Scientist: How does a small helical protein hold a surface that mixes greasy side chains, charges and exposed backbone? The target is ribonuclease HI from Roseobacteraceae, and the design is a 75-residue minibinder.

Target: MTYIVINADGACLGNPGPGGYAASVSRSSGGIETKRSIQKGAIHATTNNRMELLAAIAALQCIKRDEAAPITVRSDSQYLIKGMNEWLPRWRSDNWRGASGMLIKNDDLWRRLVDLSKGLQIVWEWIKGHSGDQGNEEVDALASEQAQSALAALNSNRTKG

Starting design: DPFMRRFQRALLRNARQKLDNPRGISSEDLRELRRLIAAIRRVSRGGGSAASRARLERLYARLIALVQRIRIARQ

Here is the predicted structure of the unmutated complex.
Amino acid sequence: MTYIVINADGACLGNPGPGGYAASVSRSSGGIETKRSIQKGAIHATTNNRMELLAAIAALQCIKRDEAAPITVRSDSQYLIKGMNEWLPRWRSDNWRGASGMLIKNDDLWRRLVDLSKGLQIVWEWIKGHSGDQGNEEVDALASEQAQSALAALNSNRTKG
Amino acid sequence: DPFMRRFQRALLRNARQKLDNPRGISSEDLRELRRLIAAIRRVSRGGGSAASRARLERLYARLIALVQRIRIARQ
């Protein structure tokens, strides 16, 4: 049996501030991992919640549109997990607007996630951060590394050494 | 299969989260969510026969399709 496990995490140094995202995409068959990839990136001025969404987006962009394998997305972001599991139907019925009539925050990224999810068999699972989950700890470290890279680039005019 | 057991547990949680936040979900879809969750619970109590496992697999397949349709919206 073939299945996919995604771990996703984001980090931001300040809110807003320099940030990073990371996701691992693992394909397994018969209980054996057959393929693994890492998606990661750094953003100079962003927010923690945007990085959490971008991590999931980056992972799903690696998934072919007609993928038949069941997919679990794991994250320690309650924002991401509650959005995907609880808030989307209301947001979509309210035309992506909150109680104020304004567009909800990060509507651009939420719409992208909906788009990328079409035709896929996905469950969204919350993982407690810093709880010994190796997949979560891996992407947490990578996202933090990307955020630090973004910070270092802002502090440096250009590499001169 | 440890992956599938964890996947199915998460699927039931995802389905219950939609029942807890029903705004924007059609009455027909809410009724079907409740029916599938109840059927899964009932078949799970019936033991571990091959017939019961096959029935559960079909119920979970229907549940994931419904959960995804609710997230994405019907065309």
């Amino acid at each position: 049996m073939t299945y996919i496990v995604i771990n996703a995490d984001g980090a931001c140094l300040g809110n807003p501030g320099p940030g990073g995202y990371a996701a691992s995409v693992s394909r397994s068959s018969g209980g054996i991992e057959t393929k693994r990839s890492i998606q990661k990136g750094a953003i100079h001025a962003t927010t923690n919640n945007r990085m959490e969404l971008l991590a999931a987006i980056a992972a799903l962009q690696c998934i072919k549109r007609d993928e038949a394998a069941p997919i679990t997305v794991r994250s320690d972001s309650q924002y991401l997990i509650k959005g995907m599991n609880e808030w989307l139907p209301r947001w979509r019925s309210d035309n992506w607007r909150g109680a104020s009539g304004m567009l909800i925050k990060n509507d651009d990224l939420w719409r992208r996630l909906v788009d990328l999810s079409k035709g896929l068999q996905i469950v969204w699972e919350w993982i407690k951060g810093h709880s010994g989950d190796q997949g979560n700890e891996e992407v947490d470290a990578l996202a933090s590394e990307q955020a630090q890279s973004a910070l270092a680039a802002l502090n440096s005019n250009r590499t001169k050494g | 299969d440890p992956f599938m057991r964890r996947f199915q547990r998460a699927l039931l949680r995802n389905a219950r989260q939609k029942l807890d936040n029903p705004r924007g979900i059609s009455s027909e879809d809410l009724r079907e969510l409740r029916r599938l969750i109840a059927a899964i619970r009932r078949v799970s109590r019936g033991g571990g026969s091959a017939a019961s496992r096959a029935r559960l697999e079909r119920l979970y397949a229907r549940l994931i399709a419904l959960v995804q349709r609710i997230r994405i919206a019907r065309q």

Colleague: It has to cover the nonpolar patches while giving the polar groups partners. The binder's first helix lies across target strands around V123, the following loop reaches target P89 and R90, and its third helix sits by target S117 and Q121. All the structures here are computed, so every effect on binding is a prediction, not a measurement.

Scientist: The first step is R6→P + F7→M. What do those binder residues touch, and what happens?

Colleague: Both are in the first helix. R6 forms a salt bridge with target E125, near target R74, while F7 rests against target P70, I71 and V123. The pair is predicted to impair binding severely, leaving no reliable placement for the binder. Proline may disrupt the helix and methionine may cover the patch poorly, but their effects can't be separated.

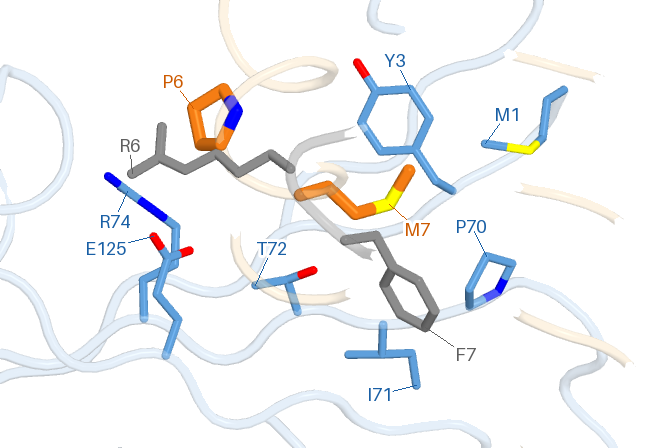
R6→P + F7→M near target P70, I71 and E125, with old side chains gray, new ones orange and target residues blue. Each close-up shows one of several predicted models, with close polar atoms joined by dashes; only those that persist from model to model count as bonds in the text.

Scientist: What about R6→Y + Q68→S?

Colleague: R6 pairs with target E125, and Q68, in the third helix, hydrogen-bonds to the backbone of target S117 and L120. The predicted loss is large, and no dependable bound arrangement emerges. Tyrosine lacks the charge and serine has less reach, so either could contribute.

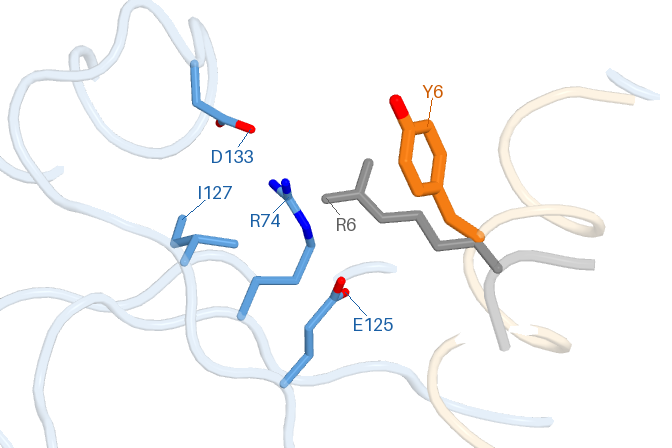
R6→Y beside target R74 and E125.

Scientist: And Q17→E, in the first helix?

Colleague: Q17 lies against target N85 and E86, hydrogen-bonding to both. The mutation is predicted to be harmless, though no advance, so the start remains the running best. Glutamate keeps the N85 bond but trades the E86 bond for a nearby like charge, suggesting that this E86 bond is dispensable.

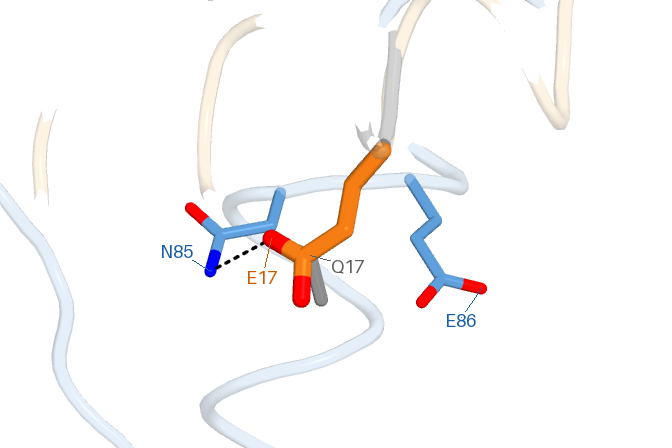
Q17→E beside target N85 and E86.

Scientist: How does R71→W fare?

Colleague: From the third helix, R71 hydrogen-bonds to target N85 and the backbone of M84 and I122, and leans on W124. The predicted effect is strongly negative. Tryptophan keeps the M84 bond and touches target M84, L88, S117 and W124, but the N85 and I122 bonds go, as does binder Q17's bond to E86. The rigid, bulky ring may unsettle the surrounding fit.

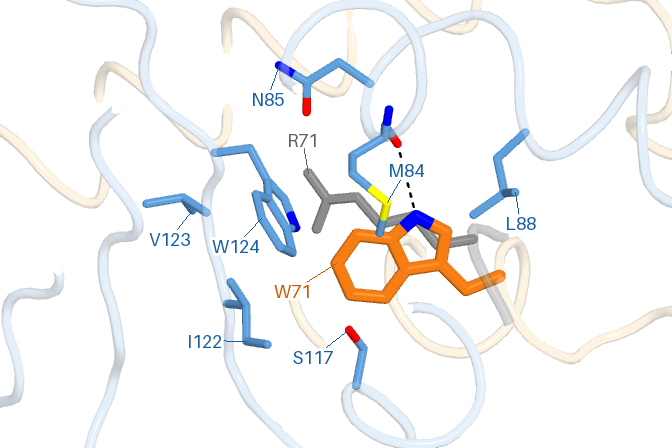
R71→W among target M84, N85, L88, S117 and W124.

Scientist: What comes of Q17→T + I25→F?

Colleague: Q17 bonds to target N85 and E86, and loop residue I25 sits against target P89. This variant is expected to be a much weaker binder. Threonine merely touches E86, phenylalanine still meets P89, and binder R23 loses its backbone bond to target R90. The loop may shift, through either mutation.

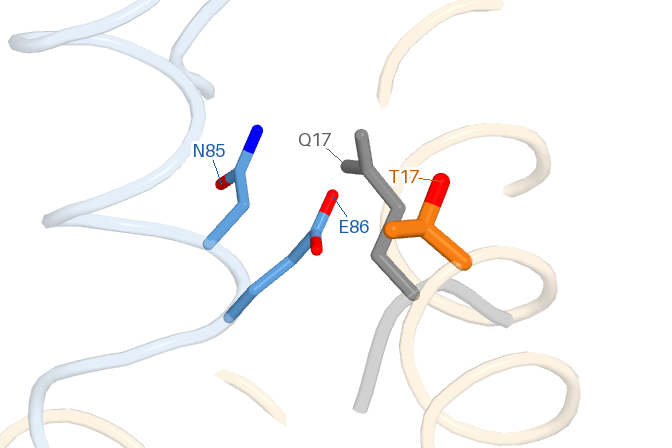
Q17→T beside target N85 and E86.

Scientist: Suppose the step is F3→E + R6→K.

Colleague: F3, early in the first helix, covers target Y3, V5 and P70, while R6 pairs with target E125. Together the mutations are predicted to be very harmful, and the binder's position becomes uncertain. Putting a carboxylate on a nonpolar patch is plausibly costly, though lysine may also substitute poorly for arginine.

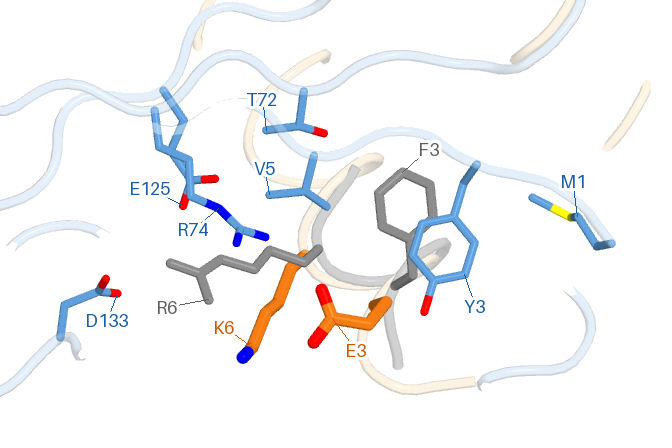
F3→E + R6→K, overlaid on the earlier design's pose, near target Y3, V5, R74 and E125.

Scientist: What does R71→M do?

Colleague: It replaces the arginine that bonds to target M84, N85 and I122. Predicted binding is about unchanged, and R71 stays. Methionine nestles against target M84 and L88, although binder N14 and N21 lose hydrogen bonds. Nonpolar contact apparently compensates, which suggests that tryptophan's trouble is shape more than missing charge.

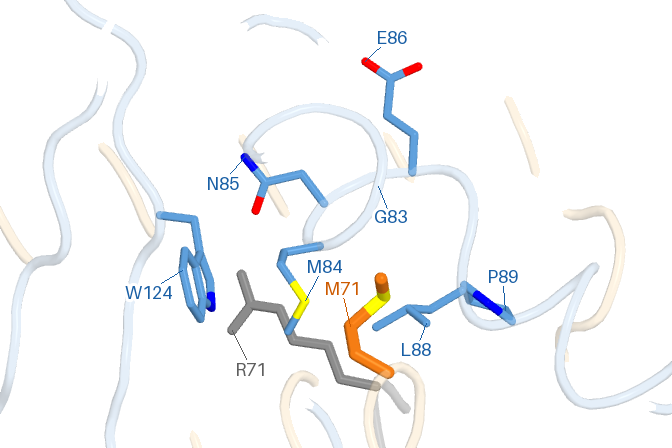
R71→M among target M84, N85, L88 and W124.

Scientist: And Q17→R + N21→H?

Colleague: Q17 bonds to target N85 and E86, and loop residue N21 also bonds to E86. The pair is predicted to improve binding and becomes the running best. Arginine forms a salt bridge with E86, and histidine preserves the hydrogen bond. Binder N14 also gains contact with target V123, and binder K18 bonds to the backbone of target M84. The region may fit better overall, but neither mutation can claim the credit alone.

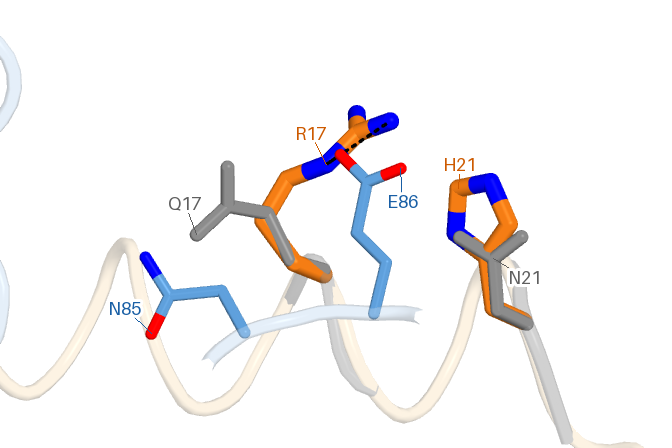
Q17→R + N21→H beside target N85 and E86.

Scientist: From there, what about F3→L + Q68→Y?

Colleague: Here F3 touches target Y3 and V5, and Q68 bonds to the backbone of target S117 and L120. The result is a large predicted loss, with no trustworthy placement to inspect. Leucine may cover too little, or tyrosine may crowd that backbone.

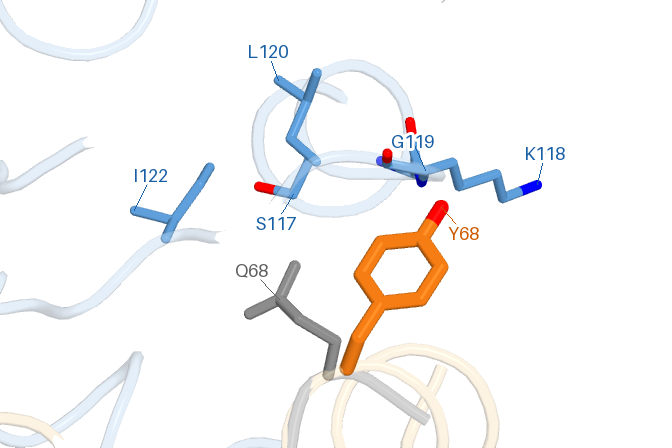
Q68→Y, overlaid on the earlier design's pose, near target S117, L120 and I122.

Scientist: How about H21→Y + R74→L, both in binder loops?

Colleague: H21 bonds to target E86, while the binder's R74 only grazes target R92. This step is predicted to impair binding greatly. Tyrosine touches E86 without the hydrogen bond, and leucine lies against R92. Binder K18, Q68 and R71 all lose bonds to target backbone, so the disturbance seems to spread.

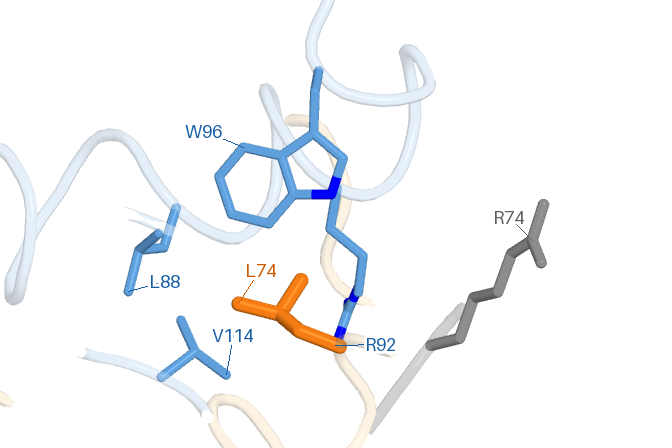
Binder R74→L near target L88, R92 and W96, with the old binder overlaid on the new pose.

Scientist: What happens with I64→L?

Colleague: I64, in the third helix, rests on target Q121. The mutation is predicted to be helpful and joins the running best. Leucine touches the same residue, while binder R6 gains contact with target R74 and E125, and binder N14 and Q68 lose some. These contacts don't clearly explain the gain, though leucine's greater preference for helices could contribute.

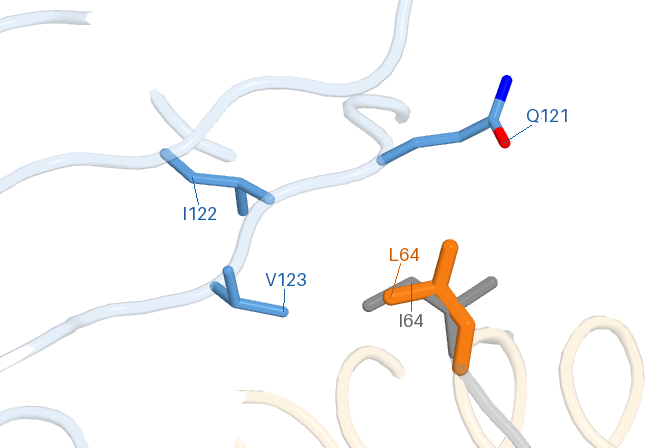
I64→L beside target Q121, I122 and V123.

Scientist: And F3→Y?

Colleague: F3 covers the target's Y3, V5 and P70. The predicted effect is sharply negative. The new tyrosine hydrogen-bonds to target T72 and the backbone of I4 but leaves P70, and binder I70 and R71 lose their backbone bonds to target R92. Accommodating the hydroxyl may move the binder, so new hydrogen bonds need not bring a net benefit.

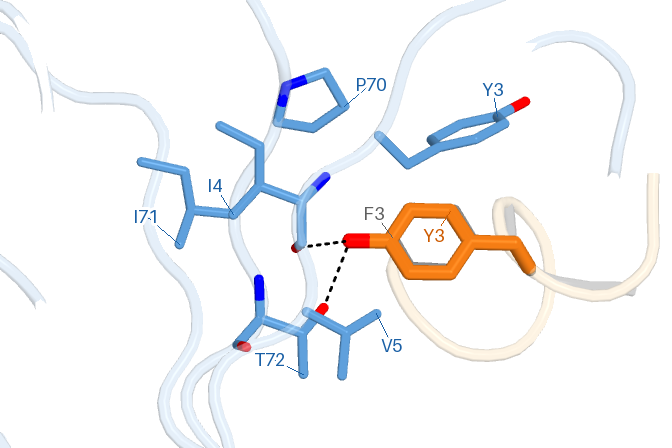
Binder F3→Y among target Y3, I4, V5, P70 and T72.

Scientist: What follows from D1→G + Q68→N?

Colleague: D1, at the binder's tip, just brushes target M1, and Q68 bonds to the backbone of target S117 and L120. The predicted effect is neutral, and neither is kept. Glycine makes no lasting contact, while asparagine touches target Q121 and I122 and bonds to the latter's backbone. A shorter amide can apparently find a substitute partner.

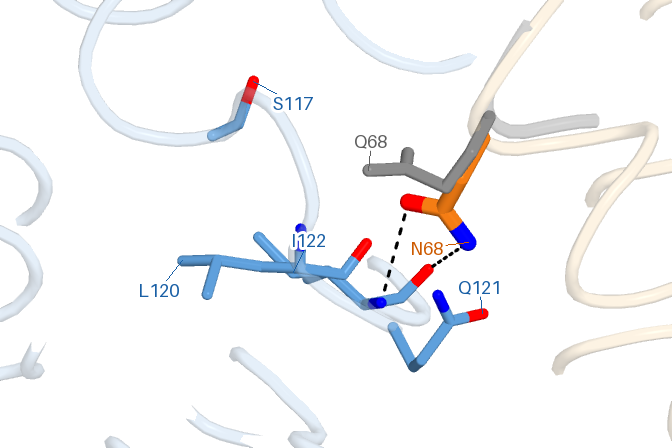
Q68→N near target S117, L120, Q121 and I122.

Scientist: Consider R6→Q + N14→D.

Colleague: R6 touches target R74 and pairs with E125. N14, further along that helix, touches target N85 and bonds to the backbone of W124. A far weaker binder is expected. Glutamine has no stable target contact, and aspartate stays by N85 without the W124 bond. Either loss could matter, since glutamine lacks arginine's charge and aspartate lacks asparagine's side-chain hydrogen-bond donor.

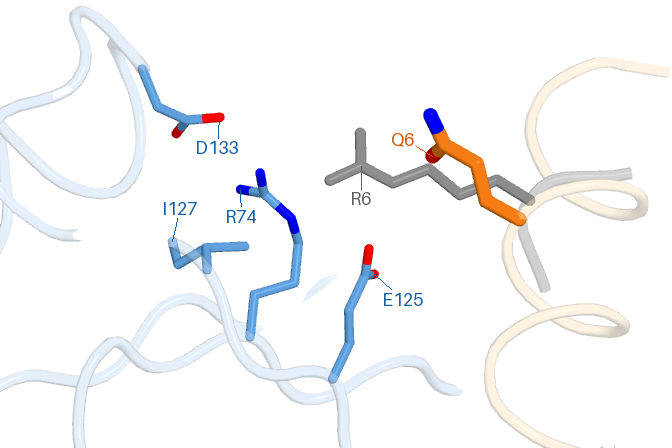
R6→Q beside target R74 and E125.

Scientist: What about R17→Q + K18→L?

Colleague: R17 has its salt bridge with target E86, and its helix neighbor K18 bonds to the backbone of target N85. This is a predicted gain, and both are carried forward. The restored glutamine bonds to N85 and E86, while leucine settles against target P89, as does binder I70. Covering proline's nonpolar ring plausibly helps, though this step doesn't isolate leucine.

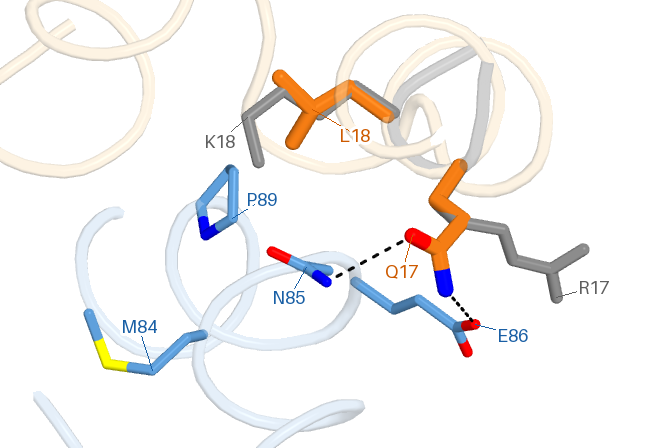
R17→Q + K18→L near target N85, E86 and P89.

Scientist: And Q17→R + I72→L on that design?

Colleague: Q17 bonds to target N85 and E86, and I72, in the third helix, touches target V114 and K118. Binding is predicted to stay about level, so the running best stands. Arginine regains the E86 salt bridge and leucine adds contact with target S117, while binder Q68 loses its S117 bond. These exchanges may roughly cancel.

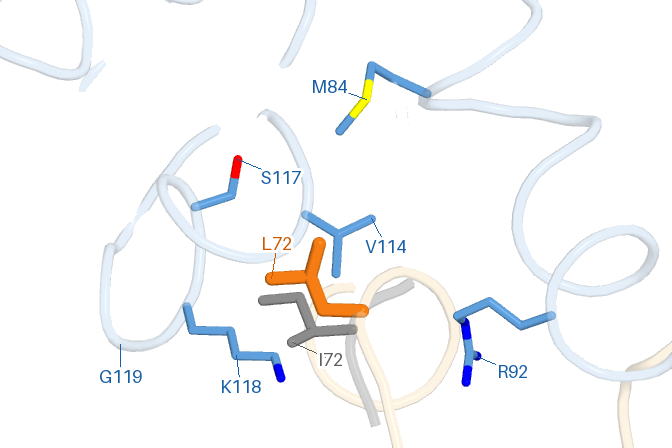
I72→L near target R92, V114, S117 and K118.

Scientist: How does L64→R + A73→S turn out?

Colleague: L64 rests on target Q121, and loop residue A73 scarcely reaches target R92. The pair is predicted to be harmful and is not kept. Arginine adds a hydrogen bond to Q121 and serine's backbone bonds to R92, while binder R6 loses its packing against target R74. The contacts offer no clear explanation, though exposed hydrogen bonds often earn little because water competes for them.

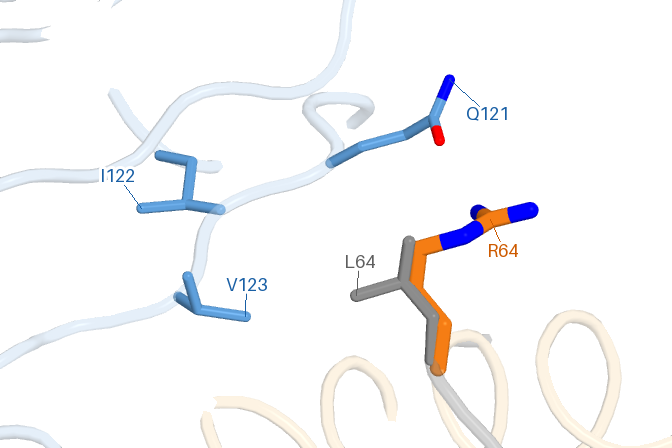
L64→R beside target Q121, I122 and V123.

Scientist: Which design comes out best overall?

Colleague: The one carrying K18→L + N21→H + I64→L, with position 17 back at glutamine. It is expected to be a far stronger binder than the start, and its interface is modeled with confidence.

Final design: DPFMRRFQRALLRNARQLLDHPRGISSEDLRELRRLIAAIRRVSRGGGSAASRARLERLYARLLALVQRIRIARQ

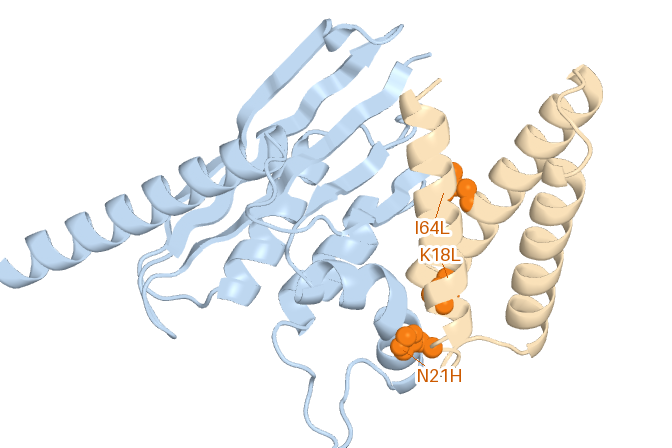
The whole final complex, with the target pale blue, the binder pale orange and side chains that differ from the start as orange spheres.

Scientist: So what does this target want from a binder?

Colleague: The predictions favor a nonpolar face over its strands, with binder F3 on target Y3, V5 and P70, and binder F7, A10 and L11 around target V123. They also favor aliphatic side chains elsewhere: binder L18, I25 and I70 around target P89, L64 on target Q121, and I72 by target V114.

Polar partners surround those patches. Binder R6 and R23 pair with target E125 and D94, respectively, binder Q17 and H21 hydrogen-bond to target E86, and binder N14, Q68 and R71 engage exposed target backbone. There appears to be room for glutamate or arginine at binder position 17, asparagine at 68 and methionine at 71.

The clearest things to avoid in the binder are tyrosine at 3 and tryptophan at 71, each a large predicted loss alone. Every replacement of R6 also fares badly, as do serine and tyrosine at 68, though always alongside another mutation. Overall, the predictions favor side chains that preserve the fit of the whole interface over ones that simply add a local bond.